# Fitting a nanobody to the quinol monooxygenase YgiN

The site on YgiN, a quinol monooxygenase from Burkholderiaceae, posed a mixed chemical problem. Aliphatic and aromatic side chains from helices and strands lay beside polar and charged groups, so a binder had to cover greasy surface while finding partners for any polar atoms it buried. All structures and binding outcomes here were computed, and none was tested experimentally.

Target sequence: MQAKIAVIGTLRISPQQVRKVIPHLRTLIEASRLHEGCIAYDVAEDCFEPGVIRVSEIWNDRECLESHISHPDVQPWHAALRSFDVLESRYVVLEVSGANVI

Starting nanobody, 120 residues: QVQLQESGGGSVQAGGSLRLSCVASGSSISSYDMDWYRQAPGKQRELVAGISKDGTELYGDFVKGRFTISRDNAKNTVYLQMDSLKPEDTAVYYCAAIKFLLAFALETYWGHGTQVTVSS

Here is the predicted structure of the unmutated complex.
Amino acid sequence: MQAKIAVIGTLRISPQQVRKVIPHLRTLIEASRLHEGCIAYDVAEDCFEPGVIRVSEIWNDRECLESHISHPDVQPWHAALRSFDVLESRYVVLEVSGANVI
Amino acid sequence: QVQLQESGGGSVQAGGSLRLSCVASGSSISSYDMDWYRQAPGKQRELVAGISKDGTELYGDFVKGRFTISRDNAKNTVYLQMDSLKPEDTAVYYCAAIKFLLAFALETYWGHGTQVTVSS
Repeated sequence: MQAKIAVIGTLRISPQQVRKVIPHLRTLIEASRLHEGCIAYDVAEDCFEPGVIRVSEIWNDRECLESHISHPDVQPWHAALRSFDVLESRYVVLEVSGANVI
Repeated sequence: QVQLQESGGGSVQAGGSLRLSCVASGSSISSYDMDWYRQAPGKQRELVAGISKDGTELYGDFVKGRFTISRDNAKNTVYLQMDSLKPEDTAVYYCAAIKFLLAFALETYWGHGTQVTVSS
């Protein structure tokens, strides 16, 4: 596995909106997994914090992540996200020296 | 950093119209999604309208076709045309510029706000 970029993130929205955001997330995830260099693109609800969504992404390299960010498939998600009450958005991009499946 | 300055607020009778402007400096708005928010005393700030970099528009449910957002990238300006104003539209209106750093990560830059007052 050749992976140089990991993304770990948190999106907090109003708990009442989680069910409404899921169809938009499904669309984003399905499209993103087909983008060049996407190794993993995972989104989950936090078990203990209502409204908190955890995001994990793995990319071959920074160029692939940058192409993903500007990809037309991401625009519907950006439009949808603006209609939700985003309370917190925090993301870390990690440059990694290697990755092994265990 | 983009800096935003709103104008066009004021007092108007119910049923009247106002046009808000938001002039940006420090960066071109062509790389930002642009929104209008409003906040009435004692209420949470709420989205009024947004227009993406590609021109896609969205509106809060309460707008019901009464407001129109537009952008003029050449003038670095975003507009909110507000028609059929109601007293419940009374609020401070804020312009916001949004830059997506990642699909889920964003930075928001706020204007200082302009007061809109609608008399019954």

Numbering runs sequentially along each chain, without an antibody scheme. In the starting model, the binder's Asp33 and Asp35 formed salt bridges with target Arg82, while its Leu102 and Phe104 lay against hydrophobic side chains. Each step mutated the binder and was compared with the parent sequence, the best design up to that point.

## Leucine 102 to isoleucine, alanine 105 to leucine

Set against the parent sequence, this CDR3 variant was predicted to bind less well and was dropped. Leu102 had packed against target Leu65, Ile69, Tyr91 and Val93, and Ala105 against Tyr91. The variant could not be placed reliably, leaving the cause unresolved.

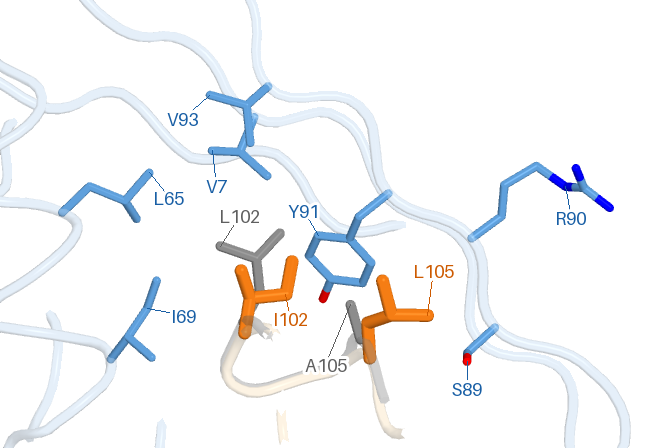
Leucine 102 to isoleucine and alanine 105 to leucine near target Ile69 and Tyr91, with old side chains gray, new ones orange and target residues blue. Here and below, any dashes link polar atoms that lie close in one sampled model; the text goes by what most predictions agree on, which may be fewer bonds.

## Serine 52 to asparagine

The asparagine variant was a better predicted binder and became the parent sequence. In CDR2, Ser52 had only grazed target Gln75 and Arg82. Asn52 hydrogen-bonded to Arg82, plausibly because its amide reached farther than the hydroxyl. Binder Leu106 also gained a backbone hydrogen bond to target Ser89.

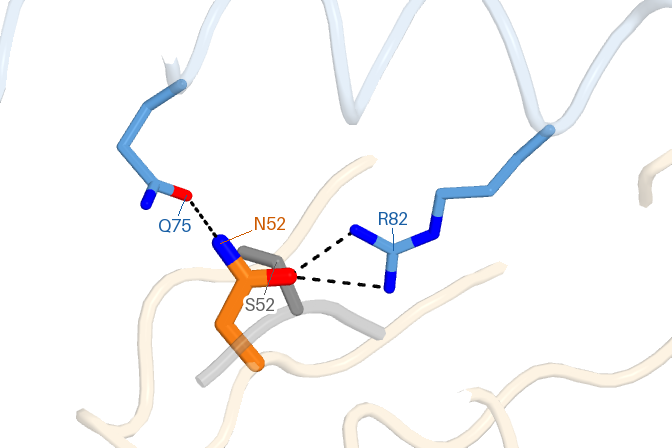
Serine 52 to asparagine beside target Gln75 and Arg82.

## Serine 31 to glycine, threonine 56 to aspartate

With these mutations applied, predicted binding was reduced, and neither was kept. Neither position, in CDR1 and CDR2 respectively, held a steady target contact before or after. Yet binder Tyr37 and Asn52 lost hydrogen bonds to target Arg82, and Phe104 its backbone bond to target Ser89, suggesting an indirect effect on loop shape.

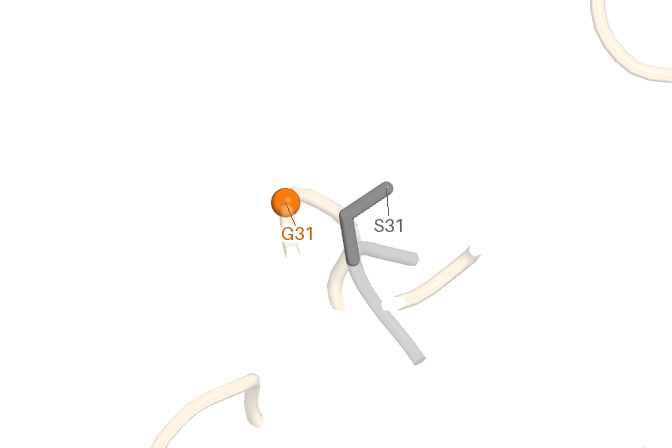
Serine 31 to glycine, with no target residue near enough to draw.

## Phenylalanine 104 to tryptophan

Modeled affinity decreased with tryptophan, so phenylalanine stayed. Phe104 had filled a pocket lined by target Leu25, Leu28, Tyr41, Val43, Val55, Trp77 and Tyr91. Trp104 hydrogen-bonded to target Glu57 and reached Val7 and Gly9, but left Leu25, Leu28, Tyr41 and Val43 and lost the backbone bond to Ser89. The larger ring apparently fitted less well.

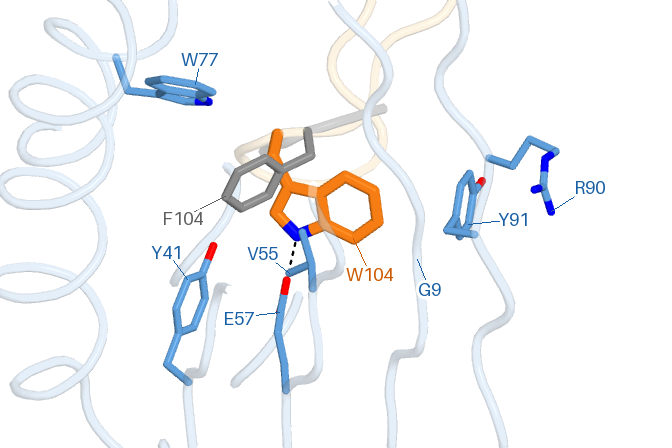
Phenylalanine 104 to tryptophan among target Tyr41, Val55, Glu57 and Trp77.

## Aspartate 35 to serine, phenylalanine 104 to tyrosine

Per the model, binding moved sharply downward, and the pair was discarded. No dependable pose emerged. Serine removed a CDR1 charge that had paired with target Arg82, while tyrosine added a hydroxyl to a ring in largely hydrophobic surroundings. Either could have been responsible.

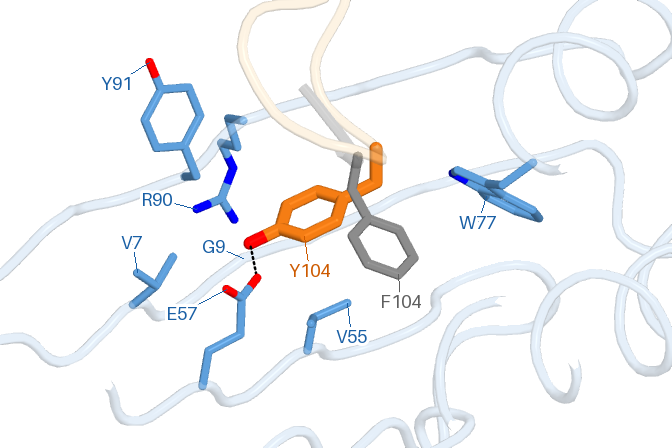
Phenylalanine 104 to tyrosine near target Val55, Glu57 and Tyr91.

## Aspartate 35 to tyrosine, leucine 58 to serine, phenylalanine 104 to tyrosine

Against the parent sequence, predicted binding was far inferior, and the variant was set aside. Its placement was uncertain. It again gave up the charge at 35 and altered the pocket ring, and it also shortened CDR2's Leu58, which had rested on target Ala79.

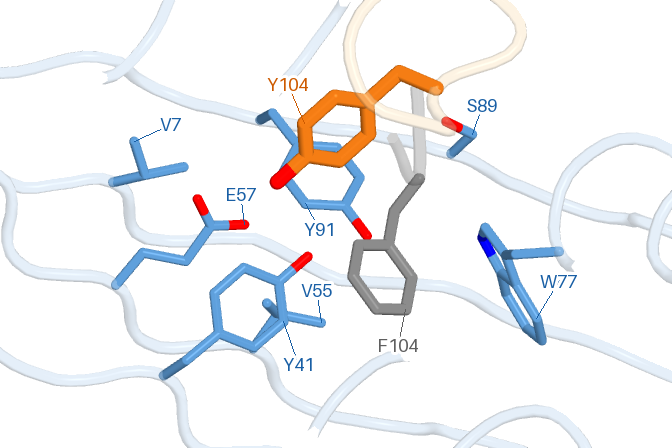
Phenylalanine 104 to tyrosine, overlaid on the earlier design's pose, near target Tyr41, Val55 and Trp77.

## Aspartate 33 to tryptophan, asparagine 52 to threonine, phenylalanine 104 to proline

This variant was a much worse predicted binder and went no further. It had no reliable pose. Asp33 and Asn52 had both engaged target Arg82, and proline has neither the reach of Phe104 nor a backbone NH, so several losses may have compounded.

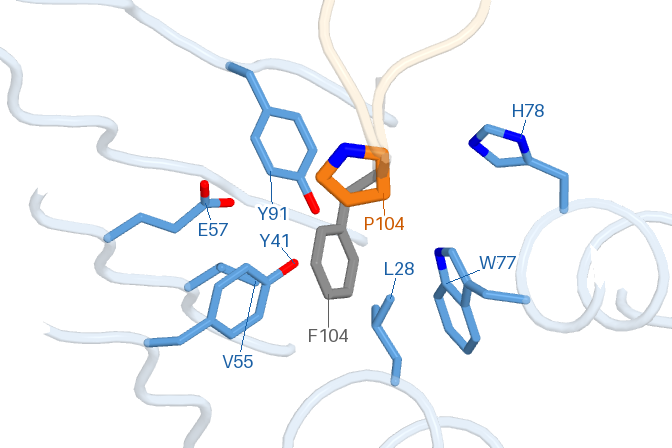
Phenylalanine 104 to proline near target Leu28, Trp77 and Tyr91.

## Aspartate 35 to glutamine, alanine 105 to methionine

With this pair applied, expected binding was greatly reduced, and the parent sequence stood. The model found no trustworthy arrangement. Neutral glutamine could not reproduce the salt bridge to target Arg82, though methionine's bulk beside target Tyr91 may also have mattered.

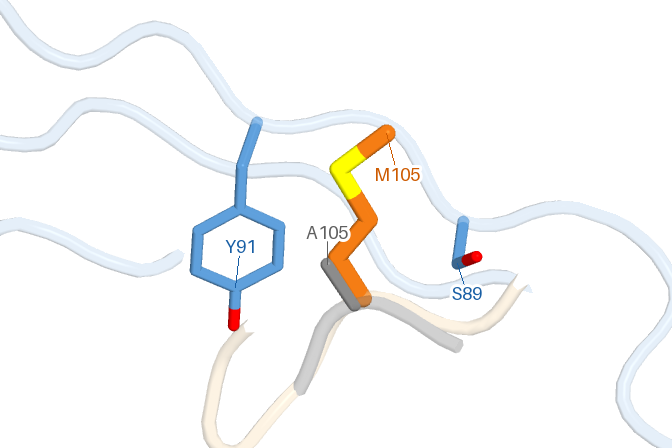
Alanine 105 to methionine beside target Ser89 and Tyr91.

## Aspartate 33 to tyrosine, leucine 102 to serine

Predicted affinity increased, and both mutations were carried forward. Tyr33 gave up the salt bridge but still packed against target Arg82, whose flat guanidinium suits an aromatic neighbor. Ser102 kept target Ile69 and Tyr91, released Leu65 and Val93, and gained a backbone hydrogen bond to His78. Binder Leu47 also met target Ser83. Neither mutation could be credited alone, but the charge at 33 was dispensable here.

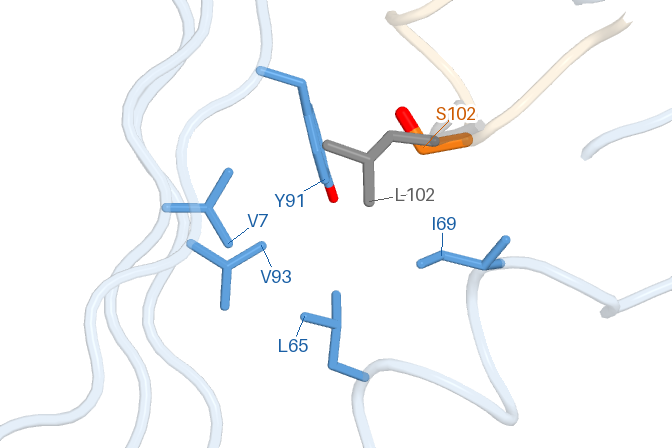
Leucine 102 to serine near target Leu65, Ile69, Tyr91 and Val93.

## Alanine 103 to asparagine

Per the model, binding moved neither up nor down appreciably, so alanine remained. Asn103 preserved this CDR3 position's backbone hydrogen bond to target Trp77, added packing, and hydrogen-bonded to target His68 and His78. Meanwhile the new contacts of binder Leu47 and Ser102 disappeared. Those losses, or the cost of stripping water from an amide, may have canceled the gains.

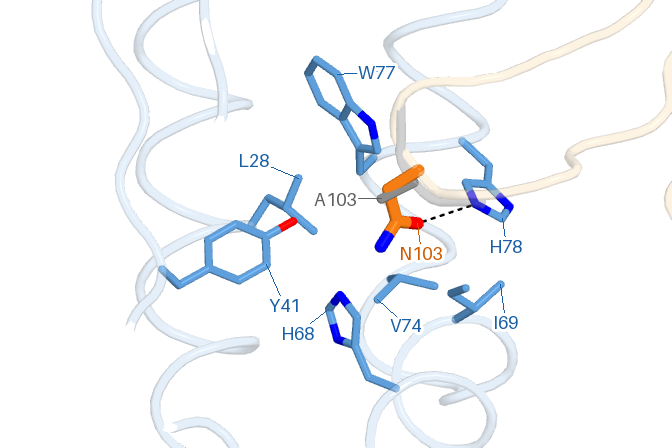
Alanine 103 to asparagine among target His68, Val74, Trp77 and His78.

## Phenylalanine 104 to asparagine, alanine 105 to glycine, leucine 106 to alanine

Set against the parent sequence, this variant showed far inferior predicted binding and was rejected. Asn104 hydrogen-bonded to target Ser89 and Tyr91 but abandoned Leu25, Leu28, Tyr41 and Val55. Gly105 and Ala106 merely brushed the target strand. Polar contacts seemingly could not replace the lost hydrophobic bulk.

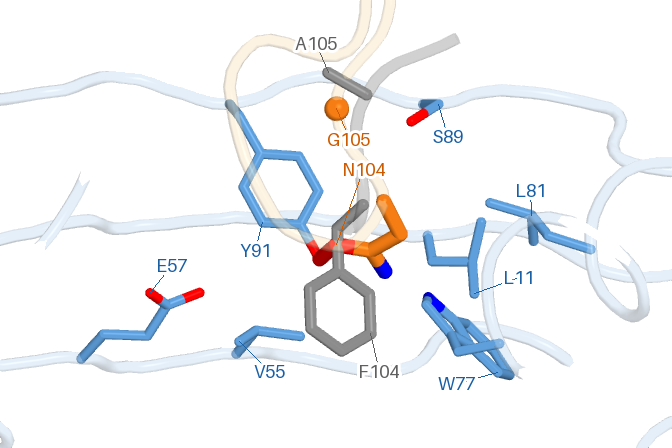
Phenylalanine 104 to asparagine and alanine 105 to glycine near target Trp77, Ser89 and Tyr91.

## Isoleucine 51 to leucine, leucine 58 to methionine, alanine 105 to leucine

This triple mutant was a better predicted binder and became the parent sequence. Position 51 in CDR2 remained marginal to target Arg82, while position 58 shifted from Arg82 to Ala79. Leu105 extended alanine's contact with target Tyr91 to Ser89 and Arg90. That broader strand coverage was a plausible contributor, although leucine here had also featured in the weaker first variant.

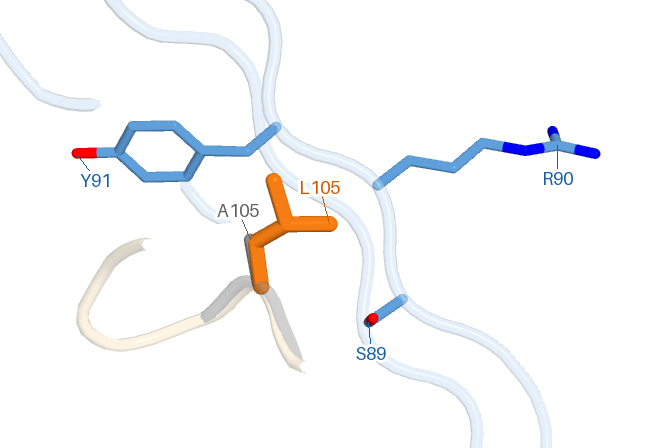
Alanine 105 to leucine beside target Ser89, Arg90 and Tyr91.

## Leucine 51 to glycine, serine 102 to methionine

With these mutations applied, modeled binding was enhanced, and both were retained. Gly51 made a backbone hydrogen bond to target Arg82, perhaps by allowing a closer approach. Met102 offered a flexible hydrophobic chain to target Ile69 and Tyr91 but lost the backbone bond to His78. Binder Tyr33 now packed against and hydrogen-bonded to that histidine, while Phe104 traded target Leu28 and Tyr41 for Thr10.

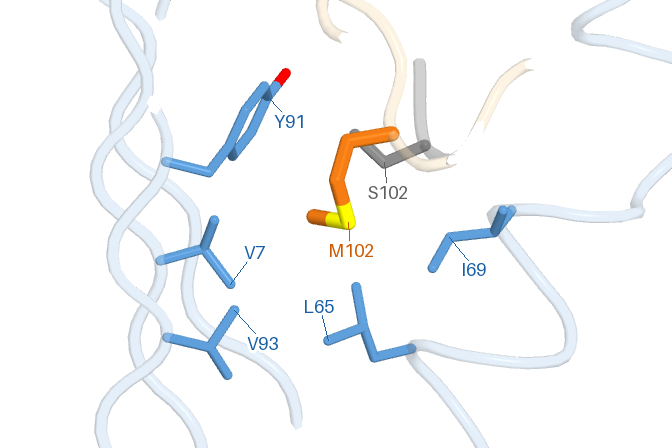
Serine 102 to methionine near target Leu65, Ile69 and Tyr91.

## Aspartate 35 to glutamate, leucine 105 to phenylalanine

Computed affinity decreased steeply, and the pair was dropped. No convincing pose remained. Glutamate kept the charge, but its extra length might have misaligned the salt bridge to target Arg82. Alternatively, Phe105 might have crowded target Tyr91.

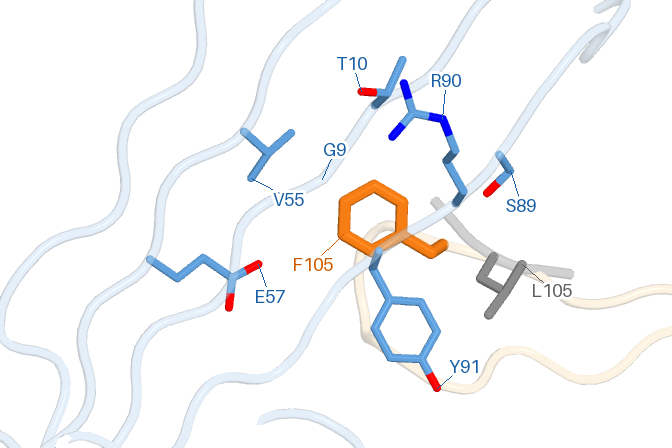
Leucine 105 to phenylalanine near target Ser89, Arg90 and Tyr91.

## Tyrosine 33 to histidine, leucine 101 to valine

Per the model, binding moved far downward, leaving the parent sequence in place. His33 still touched target Arg82 but lost tyrosine's packing and hydrogen bond with His78, and binder Gly51 lost its bond to Arg82. CDR3 position 101 only skimmed target Ile69 either way, so the shorter ring was the likelier cause.

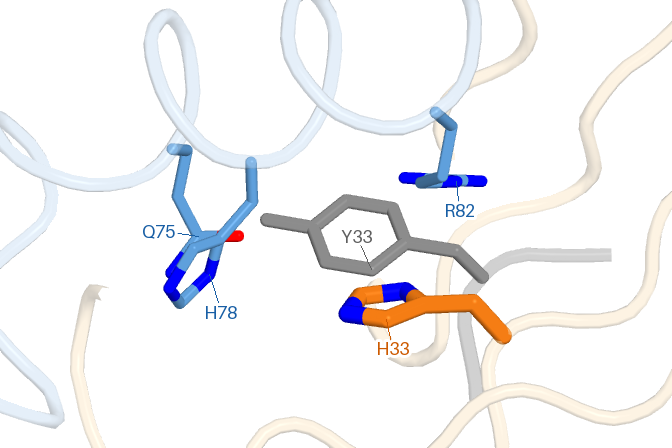
Tyrosine 33 to histidine beside target Gln75, His78 and Arg82.

## Isoleucine 98 to valine, phenylalanine 104 to tyrosine

Compared with the parent sequence, predicted binding was far inferior, and neither mutation was kept. CDR3 position 98 stayed peripheral to target Arg82. Tyr104 hydrogen-bonded to target Glu57 but lost Thr10, Leu11, Leu25, Ile53 and Trp77. As with tryptophan, a polar group appeared to draw the ring away from its hydrophobic seat.

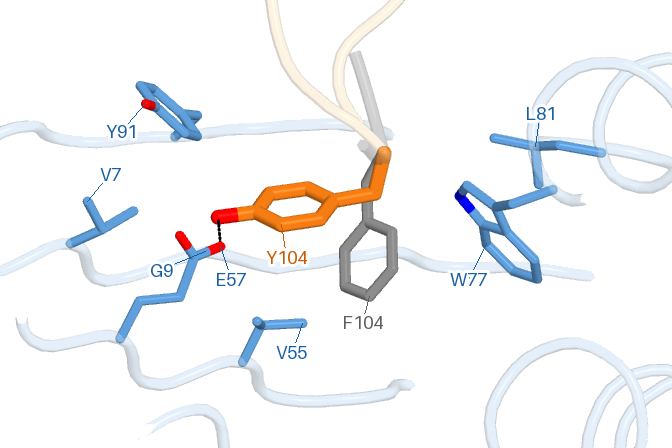
Phenylalanine 104 to tyrosine among target Val55, Glu57, Trp77 and Tyr91.

## Glycine 51 to isoleucine, leucine 101 to phenylalanine, methionine 102 to leucine

This variant was a much worse predicted binder and was not adopted. Leu102 added target Leu65 to its packing, and Phe101 remained marginal to Ile69. However, Ile51 lost the backbone bond to target Arg82, and binder Tyr33 left target His78. Extra CDR3 packing apparently did not offset the loosened hold on that helix.

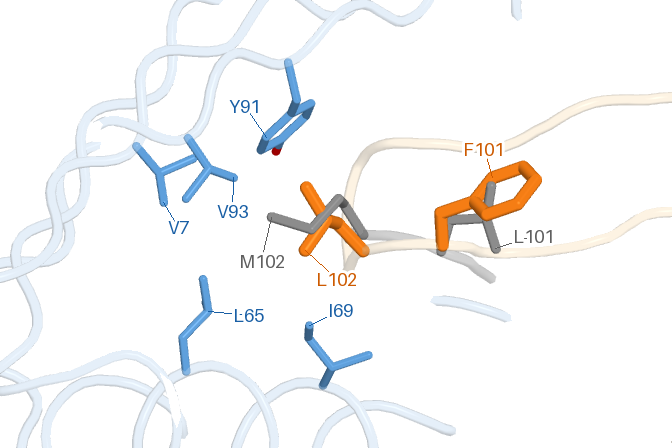
Methionine 102 to leucine and leucine 101 to phenylalanine near target Leu65, Ile69 and Tyr91.

## The resulting design and what the target favored

The best design came from the step that introduced Gly51 and Met102, and it also carried Tyr33, Asn52, Met58 and Leu105. It was predicted to bind far better than the start, with a confidently modeled interface.

Final sequence: QVQLQESGGGSVQAGGSLRLSCVASGSSISSYYMDWYRQAPGKQRELVAGGNKDGTEMYGDFVKGRFTISRDNAKNTVYLQMDSLKPEDTAVYYCAAIKFLMAFLLETYWGHGTQVTVSS

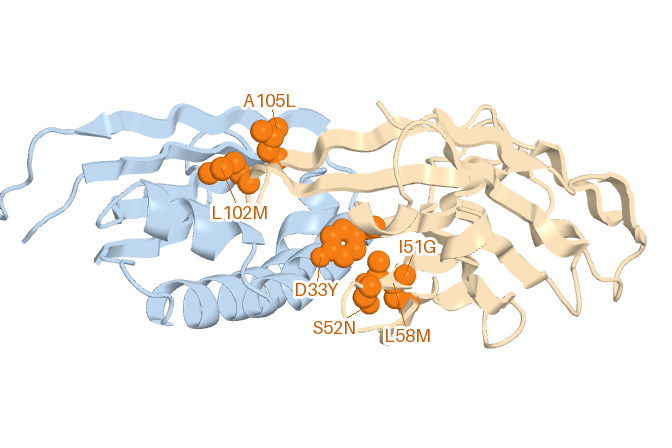
The whole final complex, with the target pale blue, the binder pale orange and side chains differing from the start as orange spheres.

The predictions favored two anchors. One surrounded target Arg82 with a short carboxylate at binder position 35, hydrogen bonds from Tyr37, Asn52 and the Gly51 backbone, and packing from Met58, Phe100 and Tyr33, which also reached target His78. The other seated binder Phe104 among target Leu11, Leu25, Ile53, Val55, Trp77 and Tyr91, supported by CDR3 backbone hydrogen bonds. Around it, the best model had flexible methionine at 102 and leucine at 105, both against target Tyr91.

The predictions argued against polar, larger or smaller replacements for Phe104, and against disturbing the contacts with target His78 and Arg82. Every variant that replaced Asp35 fared far worse, although each carried other mutations. Additional hydrogen bonds alone did not ensure better predicted binding, particularly when they came at the expense of hydrophobic fit.